# Antibody Fv mutations at the SpoVG interface

The target is the bacterial putative septation protein SpoVG.

Target sequence: MEVTEVRVFPVNEEKLKAYVTITFDDCFVVRDLKVINGNNGLFVAMPSKKRKDGTFKDTAHPLNNETRKMIEEKVLAEYEREIQRI

Starting Fv, with the heavy chain (HC) and light chain (LC) each numbered sequentially: VH: QVQLVESGGGVVRPGRSLRLSCAASGFTSNILKQNWVRQAPGKGLEWVAYILFDGIKKYYRDSVKGRFTISRDDSKNTLYLQMNSLRTEDTAVYYCARREVEIDLDEYTSSDSVVWGLGTTVTVSS VL: DIVMTQSPLSLSVTPGEPASISCRSSQSLETEYSQTYLDWYLQKPGHSPQLLIYLLSNRDSGVPDRFSGSGSGTEYTLKISRVEAEDVGVYYCMQTFENPLTFGQGTKLEIK

Predicted structure:
Amino acid sequence: MEVTEVRVFPVNEEKLKAYVTITFDDCFVVRDLKVINGNNGLFVAMPSKKRKDGTFKDTAHPLNNETRKMIEEKVLAEYEREIQRI
Amino acid sequence: QVQLVESGGGVVRPGRSLRLSCAASGFTSNILKQNWVRQAPGKGLEWVAYILFDGIKKYYRDSVKGRFTISRDDSKNTLYLQMNSLRTEDTAVYYCARREVEIDLDEYTSSDSVVWGLGTTVTVSS
Amino acid sequence: DIVMTQSPLSLSVTPGEPASISCRSSQSLETEYSQTYLDWYLQKPGHSPQLLIYLLSNRDSGVPDRFSGSGSGTEYTLKISRVEAEDVGVYYCMQTFENPLTFGQGTKLEIK
Repeated sequence: MEVTEVRVFPVNEEKLKAYVTITFDDCFVVRDLKVINGNNGLFVAMPSKKRKDGTFKDTAHPLNNETRKMIEEKVLAEYEREIQRI
Repeated sequence: QVQLVESGGGVVRPGRSLRLSCAASGFTSNILKQNWVRQAPGKGLEWVAYILFDGIKKYYRDSVKGRFTISRDDSKNTLYLQMNSLRTEDTAVYYCARREVEIDLDEYTSSDSVVWGLGTTVTVSS
Repeated sequence: DIVMTQSPLSLSVTPGEPASISCRSSQSLETEYSQTYLDWYLQKPGHSPQLLIYLLSNRDSGVPDRFSGSGSGTEYTLKISRVEAEDVGVYYCMQTFENPLTFGQGTKLEIK
């Protein structure tokens, strides 16, 4: 499984920095990933929905830490490129 | 919609300083970043510097690094360029350019707009 | 620094005819994820620059669909399917792949 496209849509709010769409193997897309400004720097949040009790549950997520790091590295790299645009 | 107006240009001798301002008026969206771009007489466009939304991350072209300082005053909605040790090759029309973003919550995307000021002329001559 | 080279530097076009402007970069402007960090600007006579195309092929809001951008590798093209009088001005390609941001030399479009 290979990330074949990363689209970054800047938002520039205090916490929410961008929406992200990723495509795997040119054939499967996941939308509503987010670049978040956390206490220890930027991180990538998975798509989620709010439950009745006010907590959030991911609707798509990596099953292991290696995949999570791979997605995060690729997304954050593309985010840095996107904000270089004029 | 936002309007950008630069000021502070003028005619100065080499080695002197000028401070450019770019005042914004009207409605503004989320500002991602603000830039200075210049255009020497009869020449093309040349990017000079930018400052990100946090007011901390800044970048300069090498030919102005150490001489020019980009800054902003959020209370006045104004961008600045302090230009020290001016040289004849700094002669140009200086534009401010602002990148703003608007969120599309239905699509989980955003759209960009780039707004340019009218330009202010800096002439550095002996 | 990434050097952007435009050709032609000037062109005259009969209204209603197509126009094509080329831009070449000194290195790749695309990420491994297929984004190409190449924008096109138009500066009309006496005006500030305005964005036409961003990220290779996306038209900015309000830009007519007669404008299109394309390219691959280090070669990029802006096409105008039918030139109109309002299209007169200087066209710039610009790379946003890395700092410093750099423009091509510009292409002056005139009406015959």

Nothing here comes from an experiment: the structures and all effects on binding are a model's predictions.

## 1. HC Lys33→Asp

HC Lys33, in CDR-H1, hydrogen-bonds to the backbone of SpoVG Gln84 and Arg85 and rests against Ile86, the last residue of the target chain.

Aspartate here is expected to reduce affinity sharply, so the starting Fv remains the working design. The model cannot place this candidate reliably, leaving no new contacts to interpret. The likely problem is that lysine can donate hydrogen bonds to backbone carbonyls, whereas a short, negative aspartate cannot.

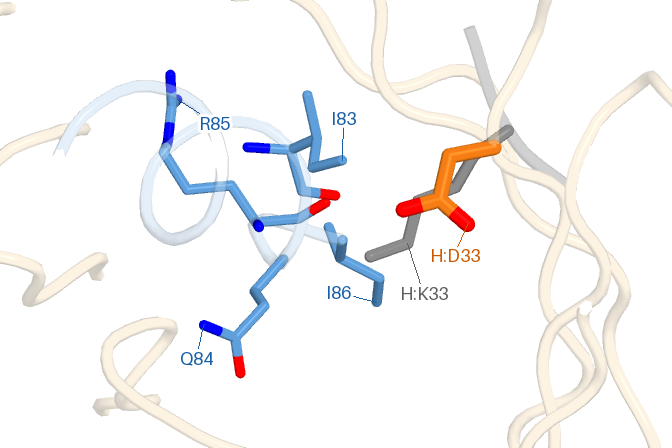
HC Lys33→Asp laid onto the earlier pose beside SpoVG Ile83 to Ile86, with the old side chain gray, the new one orange and target residues blue. Each close-up shows one of several predicted models, with close polar atoms joined by dashes; some don't hold up in repeat predictions, and the text doesn't count them.

## 2. LC Tyr54→Glu

LC Tyr54 is a framework residue that lies against SpoVG Arg85.

The glutamate candidate scores far below the working design and is dropped. It yields no dependable bound structure. An acid beside an arginine looks attractive on paper, but the tyrosine probably supplies a broad supporting surface that a flexible glutamate cannot replace.

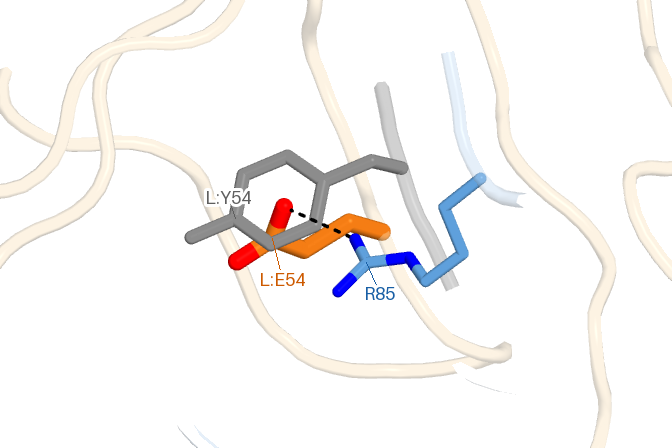
LC Tyr54→Glu beside SpoVG Arg85.

## 3. LC Asn99→Leu

In CDR-L3, LC Asn99 contacts SpoVG Gln84 through a hydrogen bond from its own backbone.

Leucine brings a predicted gain and joins the working design. It packs against Gln84 in place of that bond. CDR-L1 also picks up contacts: LC Tyr33 meets target Glu78, while LC Ser34 touches target Glu5 and bonds to the backbone of Thr4. A nonpolar side chain may suit the methylene groups of Gln84 and help the light chain settle more closely.

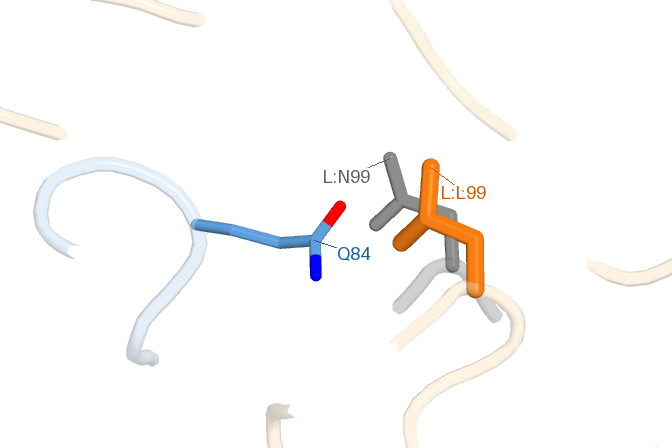
LC Asn99→Leu beside SpoVG Gln84.

## 4. HC Glu107→Asp

HC Glu107, in CDR-H3, holds SpoVG Arg31 with both a salt bridge and a backbone hydrogen bond. Aspartate keeps the charge but is one methylene shorter.

The score is essentially unchanged, and Glu107 stays. The backbone bond survives, but the salt bridge disappears, as does a contact between LC Gln35 and target Glu78. That bridge seems to contribute little, as is common when water competes for the charges.

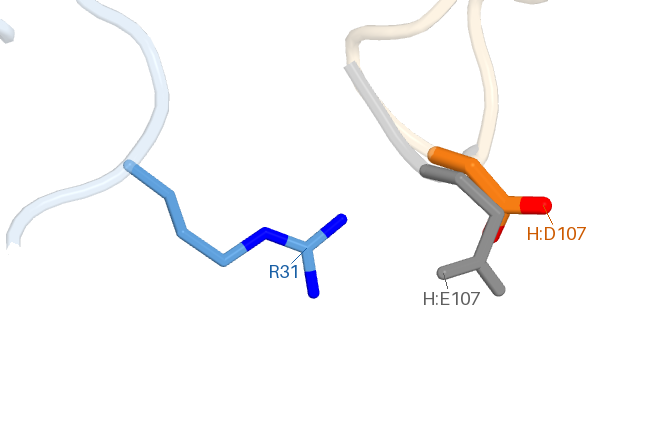
HC Glu107→Asp with SpoVG Arg31.

## 5. HC Ile31→Pro and HC Gln34→Met

Both positions belong to CDR-H1. The backbone of HC Ile31 hydrogen-bonds to SpoVG Asn12, while HC Gln34 has no consistent contact with the target.

This pair is expected to enhance affinity, and both mutations are carried forward. Pro31 keeps the bond to Asn12, and Met34 likewise stays out of steady contact. Elsewhere, HC Asn30, Val101 and Ile103 release target Val11, with Ile103 moving onto target Phe9 and Pro10. HC Arg99 gains a bond to the backbone of target Ile86.

Proline may stiffen the loop, and methionine may improve packing beneath it. Neither is tested alone, so the credit cannot be divided.

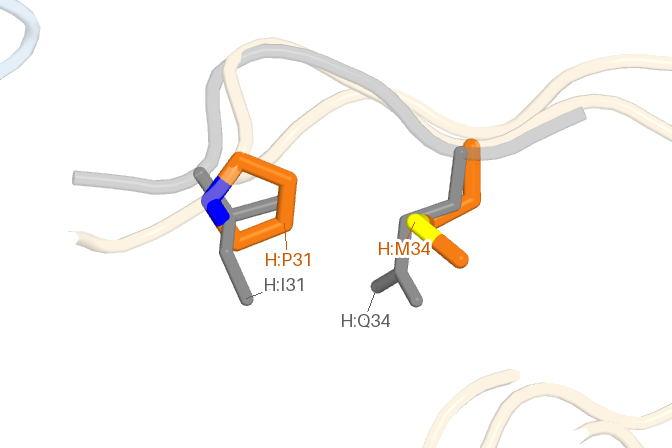
HC Ile31→Pro and HC Gln34→Met, with no target residue near enough to draw.

## 6. HC Ser110→Arg

HC Ser110 is a small CDR-H3 residue sitting against SpoVG Phe9.

Arginine scores about level with it and is not adopted. The longer side chain keeps the Phe9 contact, bonds to the backbone of target Val8 and forms a salt bridge with Glu82. However, it also approaches the target's positive Arg85, and HC Ile103 loses touch with target Pro10. Repulsion and lost packing plausibly cancel the new bonds.

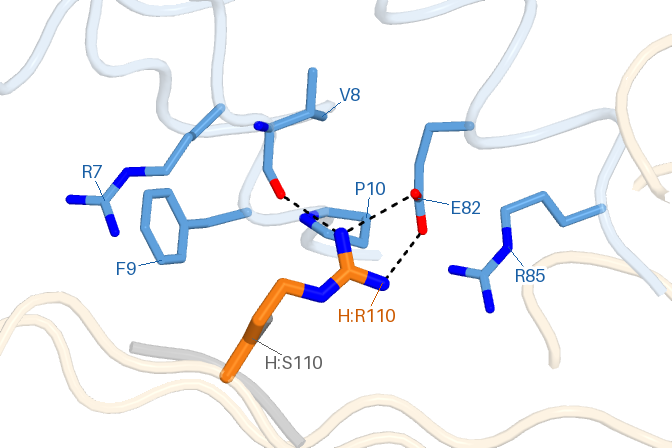
HC Ser110→Arg among SpoVG Arg7 to Pro10, Glu82 and Arg85.

## 7. LC Phe97→Tyr

LC Phe97, in CDR-L3, packs against SpoVG Arg81 while its backbone hydrogen-bonds to Arg81 and Gln84.

Adding the hydroxyl makes no appreciable difference to predicted affinity, so the working design keeps phenylalanine. Tyrosine preserves those contacts and adds a hydrogen bond to Arg81, and HC Trp116 comes against target Ile86. The extra bond may only repay the cost of taking the hydroxyl out of water.

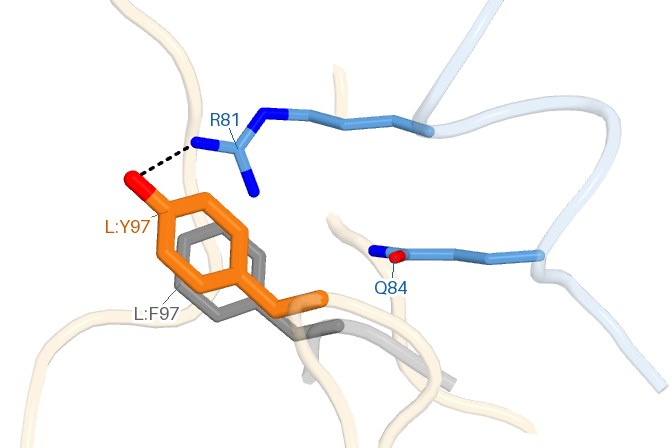
LC Phe97→Tyr with SpoVG Arg81 and Gln84.

## 8. HC Ser110→Asp and LC Phe97→Tyr

This candidate combines the same tyrosine, at the position facing SpoVG Arg81 and Gln84, with an acid in place of the serine that touches target Phe9.

The combination is inferior by the score and is set aside. Asp110 still touches Phe9 and forms a salt bridge with target Arg7. Tyr97 behaves as before, and HC Val114 and Trp116 both reach target Ile86.

Because tyrosine alone is neutral, suspicion falls on Asp110 or its pairing with tyrosine. The contacts do not explain the loss, though partly burying a carboxylate beside Phe9 could be costly.

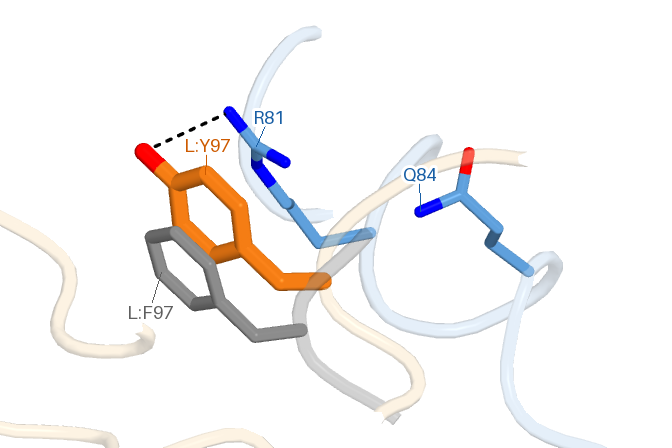
LC Phe97→Tyr in the double mutant, with SpoVG Arg81 and Gln84.

## 9. HC Ile56→Asn

HC Ile56 lies in CDR-H2 and makes no lasting contact with SpoVG.

Asparagine scores above the working design and becomes part of it. It makes no lasting target contact either, and no contacts change elsewhere, so the interface offers no explanation. Perhaps asparagine, which is polar and common in turns, better suits the loop itself.

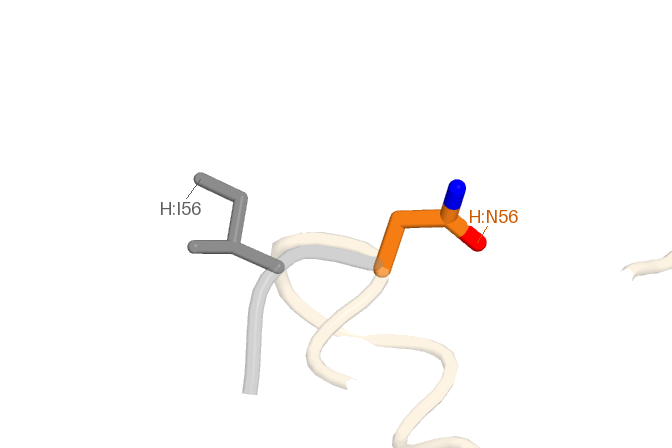
HC Ile56→Asn, with no SpoVG residue close enough to show.

## 10. HC Ile103→Arg and LC Leu99→Lys

Two nonpolar side chains become positively charged. HC Ile103, in CDR-H3, covers SpoVG Phe9 and Pro10, and LC Leu99 leans on target Gln84.

The result is a large predicted loss, and neither mutation is kept. Arg103 touches Phe9 and target Tyr19 but leaves Pro10, while Lys99 trades packing on Gln84 for a hydrogen bond. HC Val114 gains contact with target Ile86. Replacing nonpolar packing with charges that find no salt bridge on the target is a likely cause, but either mutation could account for most of it.

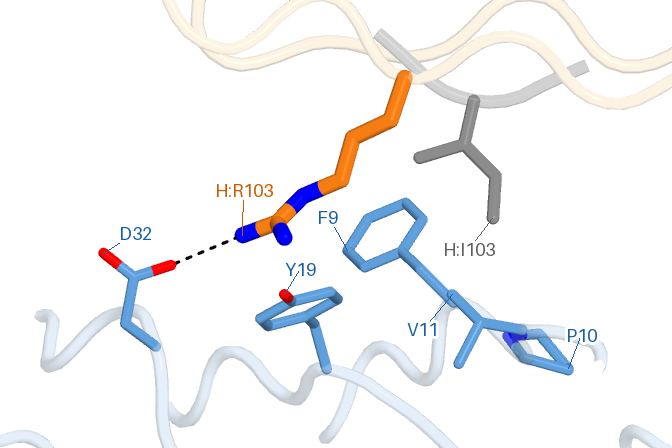
HC Ile103→Arg with SpoVG Phe9, Pro10, Val11, Tyr19 and Asp32.

## 11. HC Asn35→Trp

HC Asn35, at the end of CDR-H1, is among the residues packed around SpoVG Ile86.

Tryptophan is far inferior by the score, so asparagine stays. Despite its size, the ring only grazes Ile86, which gains contacts with HC Leu32, Lys33 and Val101. Meanwhile HC Leu32 leaves target Pro10, and HC Lys33 and Arg99 lose their bonds to the backbone of target Arg85 and Glu82, respectively. The indole probably crowds the pocket and displaces the target's tail.

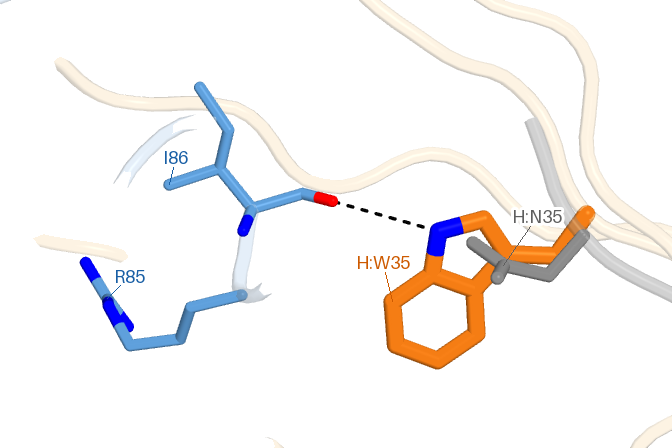
HC Asn35→Trp beside SpoVG Arg85 and Ile86.

## 12. LC Tyr37→Asp

LC Tyr37, in CDR-L1, hydrogen-bonds to Glu78 on the SpoVG helix and packs against the target's Arg81 and Arg85.

This mutation is expected to reduce affinity substantially and is not retained. Aspartate forms a salt bridge with Arg81 but gives up the tyrosine's contacts. LC Thr31 and Tyr33 add some packing on the helix, yet hydrogen bonds vanish from HC Arg99 to target Ile86, LC Tyr33 to target Val6, and LC Phe97 to target Arg81. As at LC position 54, an aromatic surface appears to serve these arginines better than an opposite charge.

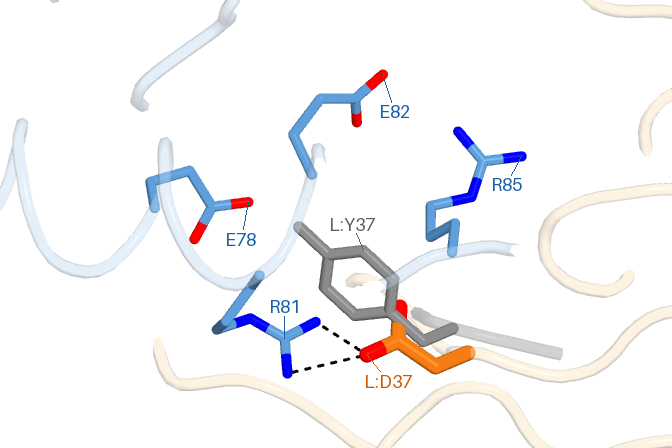
LC Tyr37→Asp with SpoVG Glu78, Arg81, Glu82 and Arg85.

## 13. HC Thr109→Phe

HC Thr109, in CDR-H3, only brushes SpoVG Phe9.

Phenylalanine scores below threonine, leaving the working design unchanged. The new ring makes no more than glancing contact with Phe9. Farther away, HC Arg99 loses its bond to the backbone of target Ile86, and LC Leu99 comes off target Gln84. The added bulk may alter the loop enough to shift how the Fv sits.

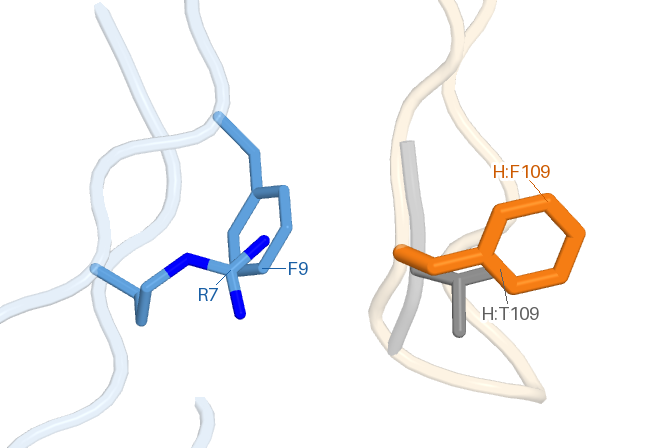
HC Thr109→Phe near SpoVG Arg7 and Phe9.

## 14. LC Asp39→Arg

LC Asp39, at the end of CDR-L1, has only marginal contact with SpoVG Arg85.

Reversing its charge produces a large predicted loss, and aspartate is retained. No trustworthy arrangement of the complex emerges. A long, positive side chain would probably crowd and repel Arg85, which suggests that even a lightly contacting position can be tightly constrained.

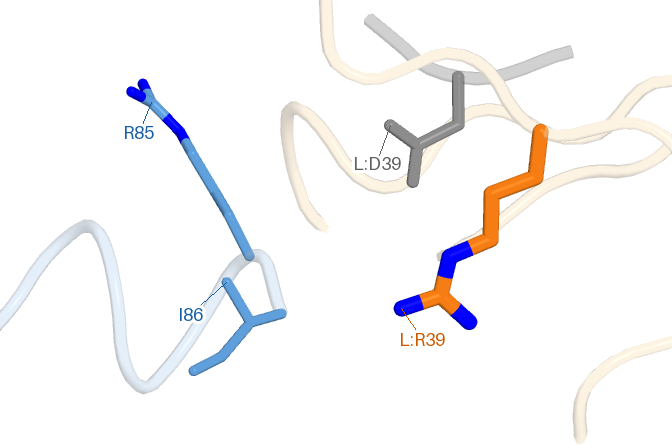
LC Asp39→Arg near SpoVG Arg85 and Ile86.

## 15. LC Phe97→Leu

LC Phe97 lies against SpoVG Arg81, with its backbone bonded to Arg81 and Gln84. Leucine keeps the position hydrophobic without a ring.

The candidate scores below the working design and is dropped. Leu97 holds the bond to Gln84 but loses both contacts with Arg81. LC Thr31 now touches that arginine, while the backbone bonds from LC Tyr33 to target Val6 and LC Thr96 to Gln84 disappear. Since phenylalanine and tyrosine score alike, the flat aromatic face is probably what matters.

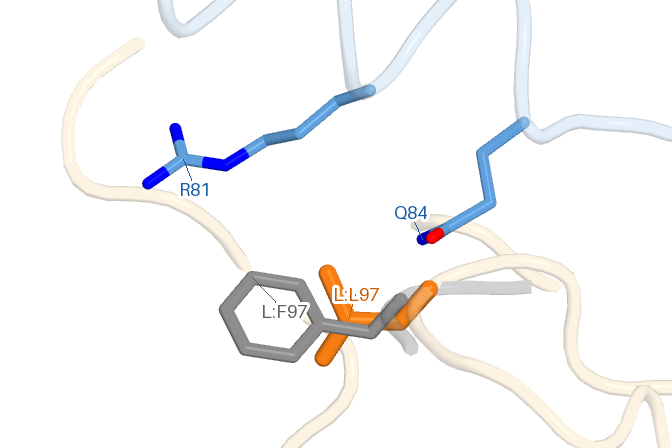
LC Phe97→Leu with SpoVG Arg81 and Gln84.

## The resulting design and what SpoVG asks of a binder

The best design is candidate 9, which carries HC Ile31→Pro, HC Gln34→Met, HC Ile56→Asn and LC Asn99→Leu. It is far superior to the starting Fv by the score, and its interface is predicted with confidence.

Final Fv: VH: QVQLVESGGGVVRPGRSLRLSCAASGFTSNPLKMNWVRQAPGKGLEWVAYILFDGNKKYYRDSVKGRFTISRDDSKNTLYLQMNSLRTEDTAVYYCARREVEIDLDEYTSSDSVVWGLGTTVTVSS VL: DIVMTQSPLSLSVTPGEPASISCRSSQSLETEYSQTYLDWYLQKPGHSPQLLIYLLSNRDSGVPDRFSGSGSGTEYTLKISRVEAEDVGVYYCMQTFELPLTFGQGTKLEIK

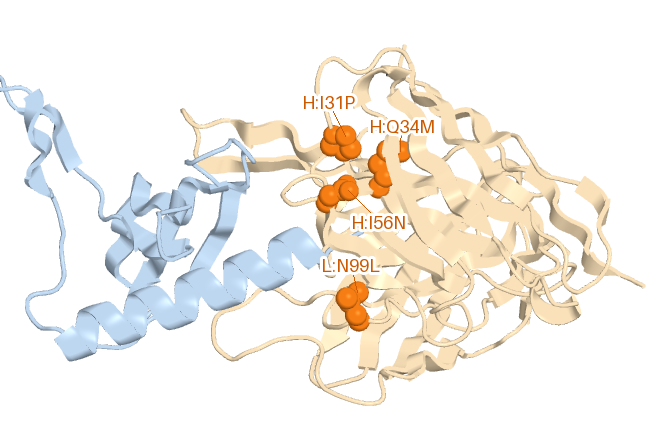
The whole final complex, with SpoVG pale blue, the Fv pale orange and side chains that differ from the start as orange spheres.

The predictions favor a close fit around the end of the SpoVG helix and its tail, from Glu78 to Ile86. HC Lys33 and Arg99 supply long hydrogen-bond donors for the target backbone, while a compact HC Asn35 and nonpolar LC Met94 and Leu101 surround Ile86. Target Arg81 and Arg85 are best met by aromatic rings at LC positions 37, 54 and 97, with the acids HC Asp112 and LC Asp39 near Arg85. Leucine is preferred at LC position 99, against target Gln84.

Beyond that region, nonpolar HC Leu32 and Ile103 cover the target's Phe9 and Pro10 patch, and LC Tyr33 pairs backbone to backbone with target Val6, although these positions are not tested individually. The model also prefers HC Pro31 with Met34, and HC Asn56, possibly for their effects on loop shape.

The predictions argue against exchanging the rings for acids or leucine, reversing the charge at HC position 33 or LC position 39, adding aromatic bulk at HC positions 35 or 109, and making HC position 103 and LC position 99 positive together. An extra salt bridge or hydrogen bond is no guarantee of better predicted affinity, especially when it costs existing packing.